# Design review: a helical minibinder against PTS sugar transporter subunit IIA

The starting design was a 92-residue helical minibinder that sat against PTS sugar transporter subunit IIA from Chlamydiia mainly through its fourth helix, supported by helices 1 and 3. All structures and outcomes here were predicted computationally, and no binding was measured.

Target sequence: MKNIYPYLDPKLVTFSYQSDRDSVLKELVMNLADHHQFIEPDPFYHAILDREAVVSTGIGMGVAIPHAKMAHYDDFFIAIGINKNGVNWNSLDRQPVRLIFMIGGPDDKQTEYLQILSALTMAIKDDQRRKQMLRLTSPEEIVSLFSDF

Starting binder sequence: MLKALIYKVRQILKDMKNGKTSIEERVKAFKDILKEVKKVLKDKFGDKFIKEMRKAMKKIFKNEDIDEEKKLKRLTDLMQDVYIFLLIRKPD

On helix 4, binder L78 lay against target V54 and V55, while I84 and I88 covered a hydrophobic patch formed by target I59, M61 and L117. Binder Y83 and L87 followed the target helix bearing L114, S118 and T121, which helix 1 also reached through L13. Binder K48, F49 and F85 gathered around L92 in a target loop. Salt bridges joined binder D81 to target R51 and binder D92 to target K125.

Each trial made replacements in the baseline, the best binder up to that point, and was compared with it.

## Trial 1: L87Q and I88P

This pair ranked far worse than the starting design, which remained the baseline. Near the end of helix 4, binder Q87 still lay against target S118 and T121 but lacked the leucine's backbone hydrogen bond to K125. Binder P88 kept only target T121, giving up I59 and M61. Proline cannot donate a helical backbone hydrogen bond, so distortion and lost hydrophobic cover were plausible causes, although the replacements were not separated here.

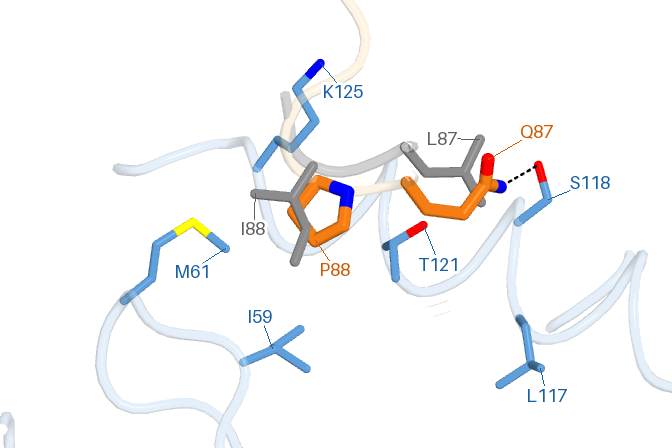
L87Q and I88P beside target I59, M61, L117, S118, T121 and K125, with old side chains in gray, new ones in orange and target residues in blue. These views use one predicted model apiece and draw its polar contacts as dashes; the discussion ignores those that don't recur across predictions.

## Trial 2: E52R

E52R ranked better and became the baseline. The glutamate on binder helix 3 had only grazed target L92. Arginine rested against that leucine and hydrogen-bonded to both the backbone and side chain of target N90. Elsewhere, binder R10 gained contact with target L114. The benefit could have come from arginine's reach and hydrogen-bond donors, or from removing a negative charge near the loop carrying target D93.

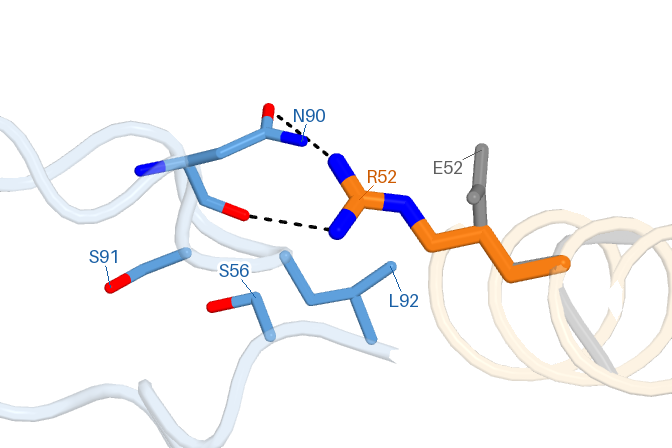
E52R with target S56, N90, S91 and L92.

## Trial 3: F49L and R74N

The ranking hardly moved with these replacements, and neither was kept. On helix 3, binder L49 met target L92 as phenylalanine had, and on helix 4, N74 took over arginine's contact with target V54. Binder R52 lost its bond to the target N90 side chain but gained contact with V55. Neither the ring at 49 nor the charge at 74 appeared essential.

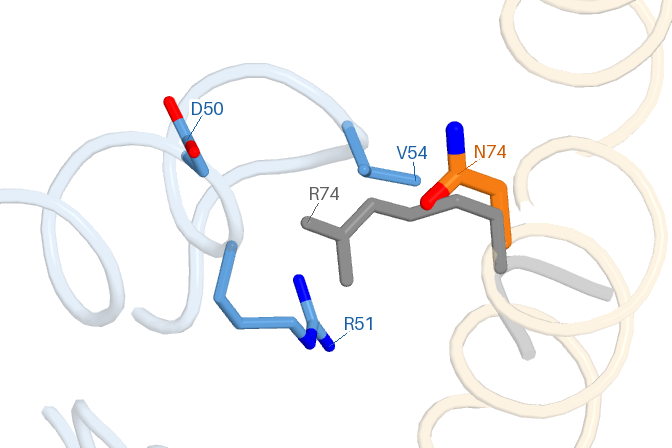
R74N with target D50, R51 and V54.

## Trial 4: L78F and Y83E

Together, these helix 4 replacements ranked far worse and were dropped. Binder F78 still touched target V54 and V55. Binder E83 hydrogen-bonded to target S118 but gave up the tyrosine's contact with L114. Binder R10 also left target L114, and binder Q80 lost its bond to target K69. Uncovering a hydrophobic target residue may have been costly, as may fitting a larger ring against the valines; the pair left the cause unresolved.

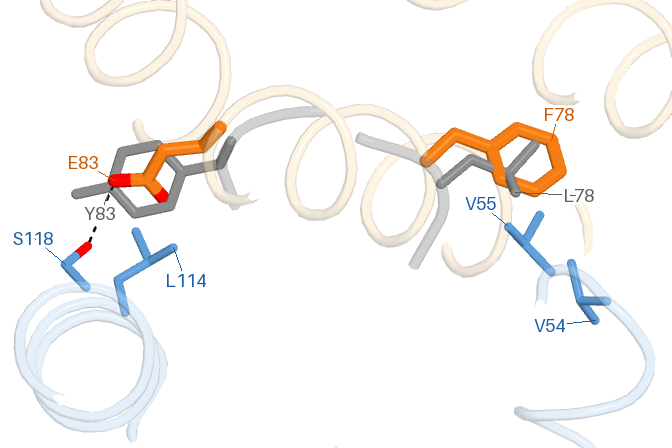
L78F and Y83E with target V54, V55, L114 and S118.

## Trial 5: K14F and L87F

The variant with both phenylalanines ranked worse, leaving the baseline unchanged. On helix 1, binder F14 settled against target Q110 and T111, which lysine had only brushed. Binder F87 kept target S118 and reached M122, but lost T121 and the backbone bond to K125. Binder Q80 also lost its bond to target Q110. The ring at 87 may have fitted the target helix less well than leucine, though either replacement could have contributed.

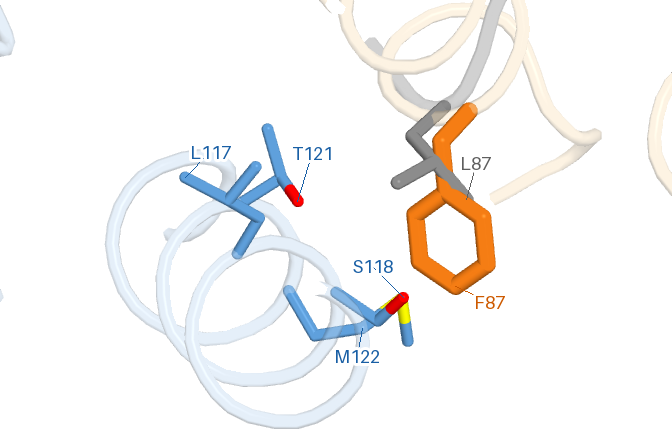
L87F with target L117, S118, T121 and M122.

## Trial 6: K90M and P91E

These replacements ranked about level with the baseline and were not adopted. In the binder's terminal loop, M90 retained the backbone bond to target K125 and added contact with M122. Binder P91 had been only marginally in touch with target K125, and E91 found no lasting partner. Binder D92 lost its salt bridge to that lysine. Either the gain and loss offset each other, or both mattered little.

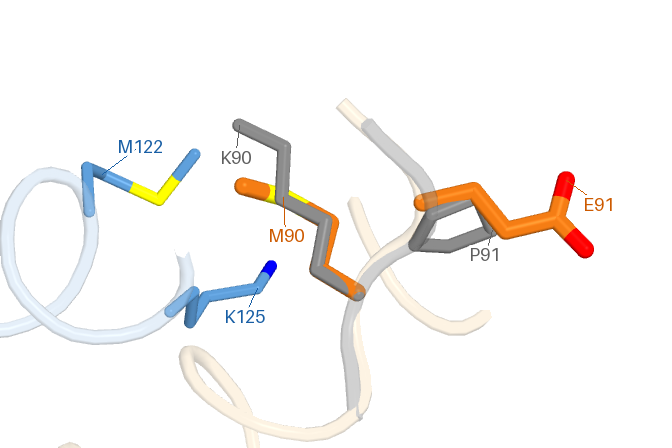
K90M and P91E with target M122 and K125.

## Trial 7: K14M

K14M made no clear difference to the ranking and was not kept. Methionine turned the lysine's glancing contacts with target Q110, T111 and L114 into closer ones, while binder R10 lost target L114 and binder Q80 lost its bond to target Q110. That bond was thus apparently dispensable. Tolerance of a hydrophobic residue here cast some suspicion on L87F in trial 5, without clearing the bulkier K14F.

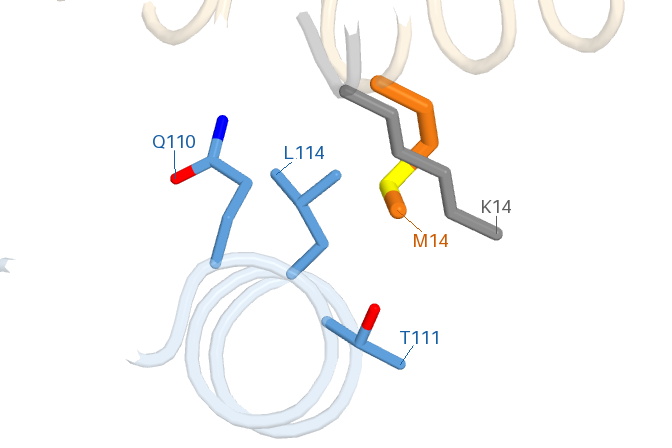
K14M with target Q110, T111 and L114.

## Trial 8: F49V and L87K

This combination ranked far worse and was discarded. Binder V49 still touched target L92, but neighboring binder K48 lost both its contact with that leucine and its bond to the leucine's backbone. Binder K87 stayed against target S118 and T121, hydrogen-bonding to the serine, but lacked the backbone bond to K125. Valine, short and less favorable in helices, may have supported the target loop poorly. Alternatively, the new lysine may have been unwelcome near positively charged target K125.

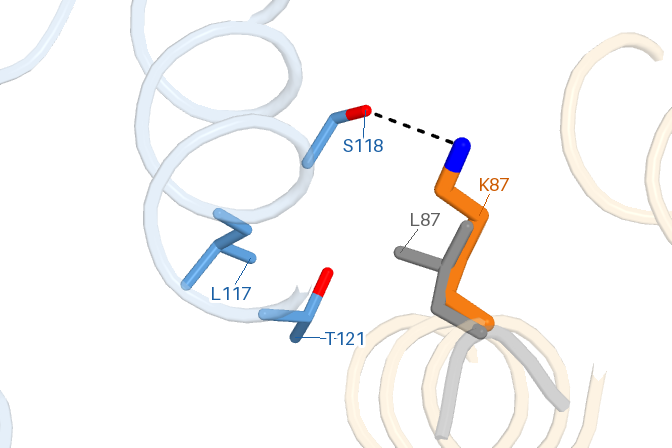
L87K with target L117, S118 and T121.

## Trial 9: A56L and K90F

With these replacements the design ranked far worse, so the baseline stood. Binder A56 on helix 3 had sat just within reach of target V54 and V55, and binder K90 had bonded to target K125 through its backbone. The variant could not be placed reliably on the target, so there were no new contacts to interpret. Since position 90 had accepted methionine, crowding by leucine at 56 was a reasonable but untested guess.

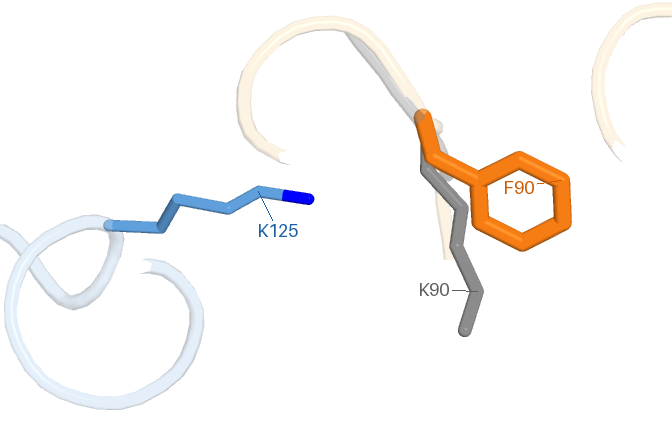
K90F with target K125, shown with the variant laid onto the earlier design's pose.

## Trial 10: R52Q

R52Q ranked about the same, and arginine was retained. Glutamine gave up the hydrogen bonds to target N90 and the contact with L92, leaning on target V55 instead. This suggested that those bonds were not the main reason for the gain in trial 2. Removing glutamate's negative charge better explained why both arginine and glutamine served.

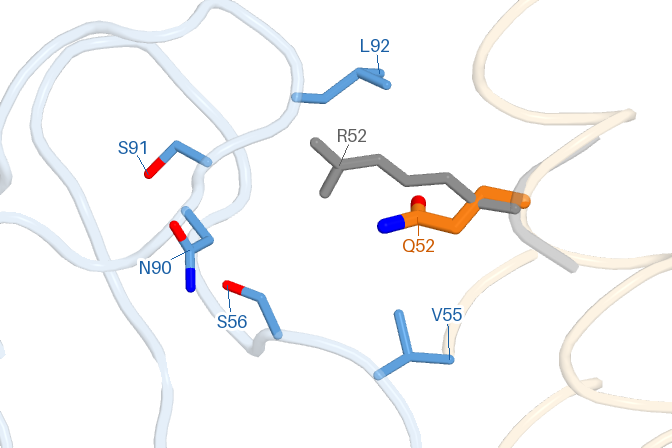
R52Q with target V55, S56, N90, S91 and L92.

## Trial 11: F45L and D81S

The pair ranked better, and both replacements joined E52R in the new baseline. On helix 3, binder F45 had lain against target D93, whereas L45 met target L92, a more natural partner for a hydrophobic side chain. On helix 4, binder S81 replaced the salt bridge to target R51 with a hydrogen bond. Binder K17 gained contact with target D107 and binder R52 with target V55, while hydrogen bonds to the target N90 and Q110 side chains were lost.

Better enclosure of target L92 may have helped, as may a smaller, uncharged residue that was cheaper to bury at binder position 81. Neither replacement was tried alone.

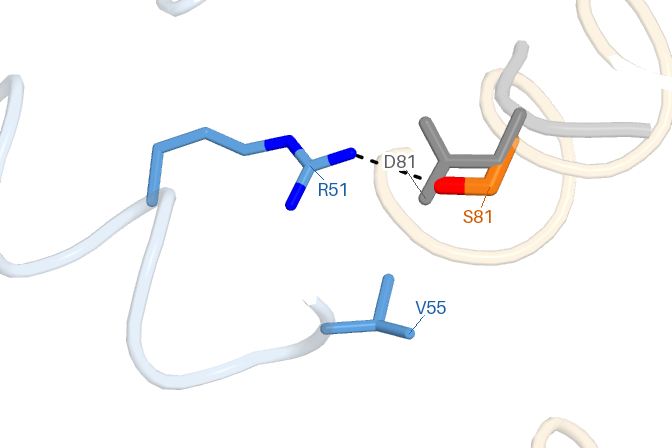
D81S with target R51 and V55.

## Trial 12: R74K and I88V

No clear change in rank followed these helix 4 replacements, and they were not carried forward. Binder K74 touched target V54 as arginine had. Binder V88 lost target T121 but still covered I59 and M61. Proline in trial 1 had done the reverse, suggesting that the hydrophobic patch, an intact helix or both mattered more than the threonine contact.

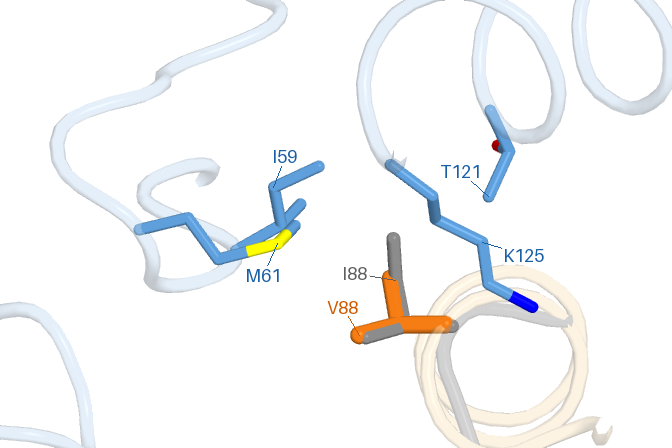
I88V with target I59, M61, T121 and K125.

## Trial 13: I88V and R89K

This variant also ranked level with the baseline and was set aside. Binder V88 again held target I59 and M61 without T121, this time adding a backbone bond to K125. Neither arginine nor lysine at binder position 89 engaged the target consistently, so that conservative exchange probably had little to alter.

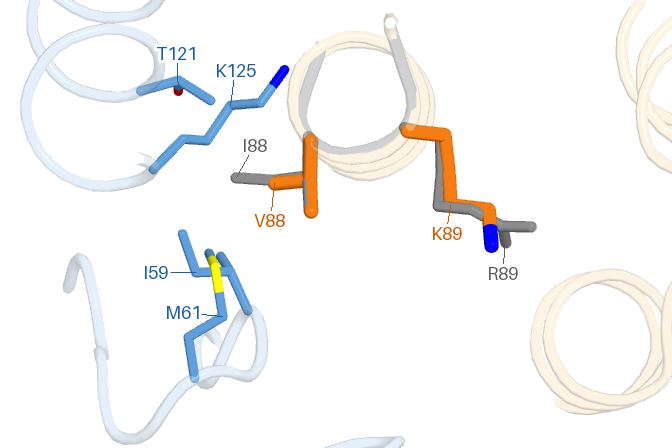
I88V and R89K with target I59, M61, T121 and K125.

## Trial 14: L87Q

Alone, L87Q ranked about the same, and leucine stayed. Glutamine preserved the contacts with target S118 and T121 and added a hydrogen bond to the serine. The backbone bond to target K125 passed from binder position 87 to I88. A neutral polar side chain evidently suited this partly polar surface. That pointed to I88P as the likely cause of the drop in trial 1, although the baseline had since changed.

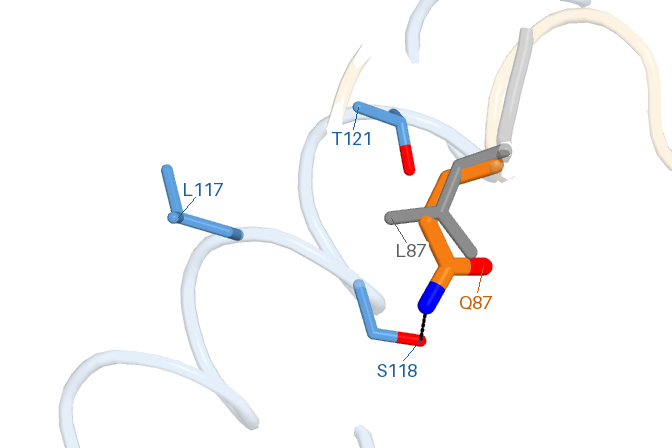
L87Q with target L117, S118 and T121.

## Trial 15: D77I and D92N

The ranking was essentially unchanged, and neither replacement was adopted. On helix 4, binder I77 kept the aspartate's contact with target R51 and added V54. At the binder's terminus, N92 exchanged the salt bridge to target K125 for a hydrogen bond. As in trial 6, that charge pair seemed optional, perhaps because water competes effectively at an exposed edge.

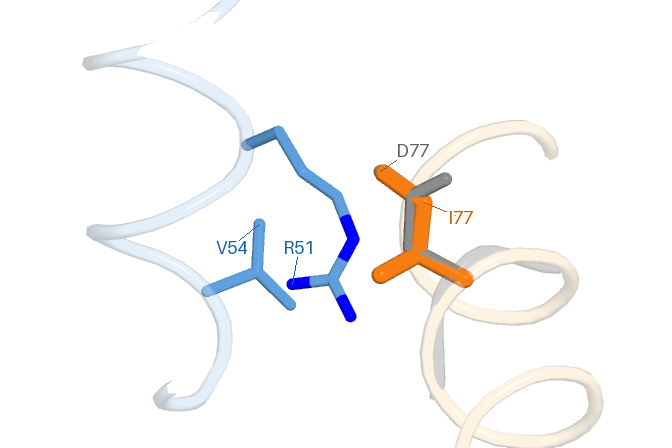
D77I with target R51 and V54.

## Trial 16: F85Y

F85Y ranked neither clearly better nor worse and was not kept. The tyrosine on binder helix 4 lay against target L92 just as phenylalanine had, and its hydroxyl gained no target partner. Binder K17 lost some contact with target D107, with no evident cost.

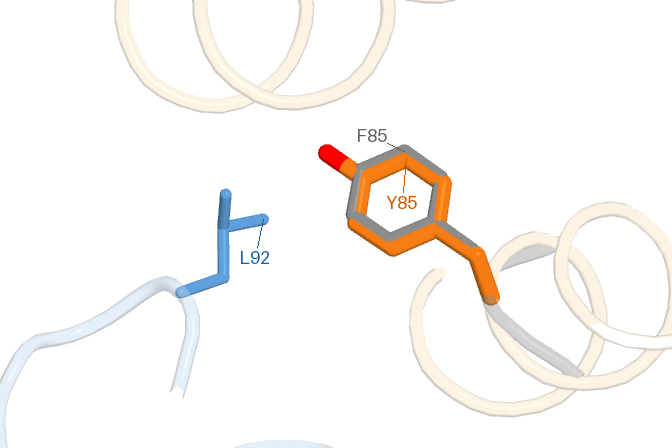
F85Y with target L92.

## The final design

The best design was the trial 11 baseline, carrying F45L, E52R and D81S. It ranked far better than the start, and its interface was predicted with confidence.

Final binder sequence: MLKALIYKVRQILKDMKNGKTSIEERVKAFKDILKEVKKVLKDKLGDKFIKRMRKAMKKIFKNEDIDEEKKLKRLTDLMQSVYIFLLIRKPD

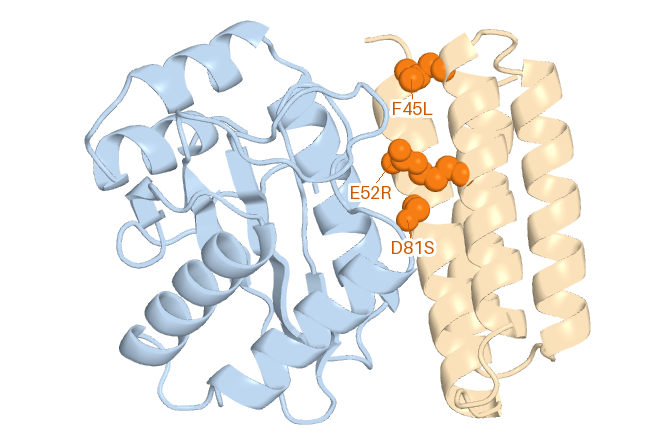
The final complex, with the target in pale blue, the binder in pale orange and side chains that differ from the start as orange spheres.

## What the predictions favor on this target

The predictions favored an unbroken helix 4 with hydrophobic side chains at its center: binder I84 against target I59, I65 and L117, and isoleucine or valine at 88 against target I59 and M61. Binder L78 and M53 covered target V55, while L13 and Y83 covered target L114. Binder L13, M53 and I84 were never varied, so their importance rested on the modelled contacts alone.

Around target L92, the favored arrangement was binder L45 and K48, with phenylalanine or leucine at 49 and phenylalanine or tyrosine at 85. Binder position 52 suited arginine or glutamine rather than glutamate. Serine at 81, tried only with L45, was sufficient opposite target R51, and leucine or glutamine at 87 suited target S118 and T121. Binder positions 14, 74, 77 and 89 through 92 accepted alternatives without predicted gain.

Proline at binder position 88 was the clearest replacement to avoid. Bulk at 56 or 78, valine at 49, glutamate at 83, lysine at 87 and phenylalanine at 14, 87 or 90 also warranted caution, though each appeared only within a pair that ranked worse. Extra hydrogen bonds and salt bridges were poor guides to predicted binding; keeping the target's hydrophobic patches covered appeared to be the safer priority.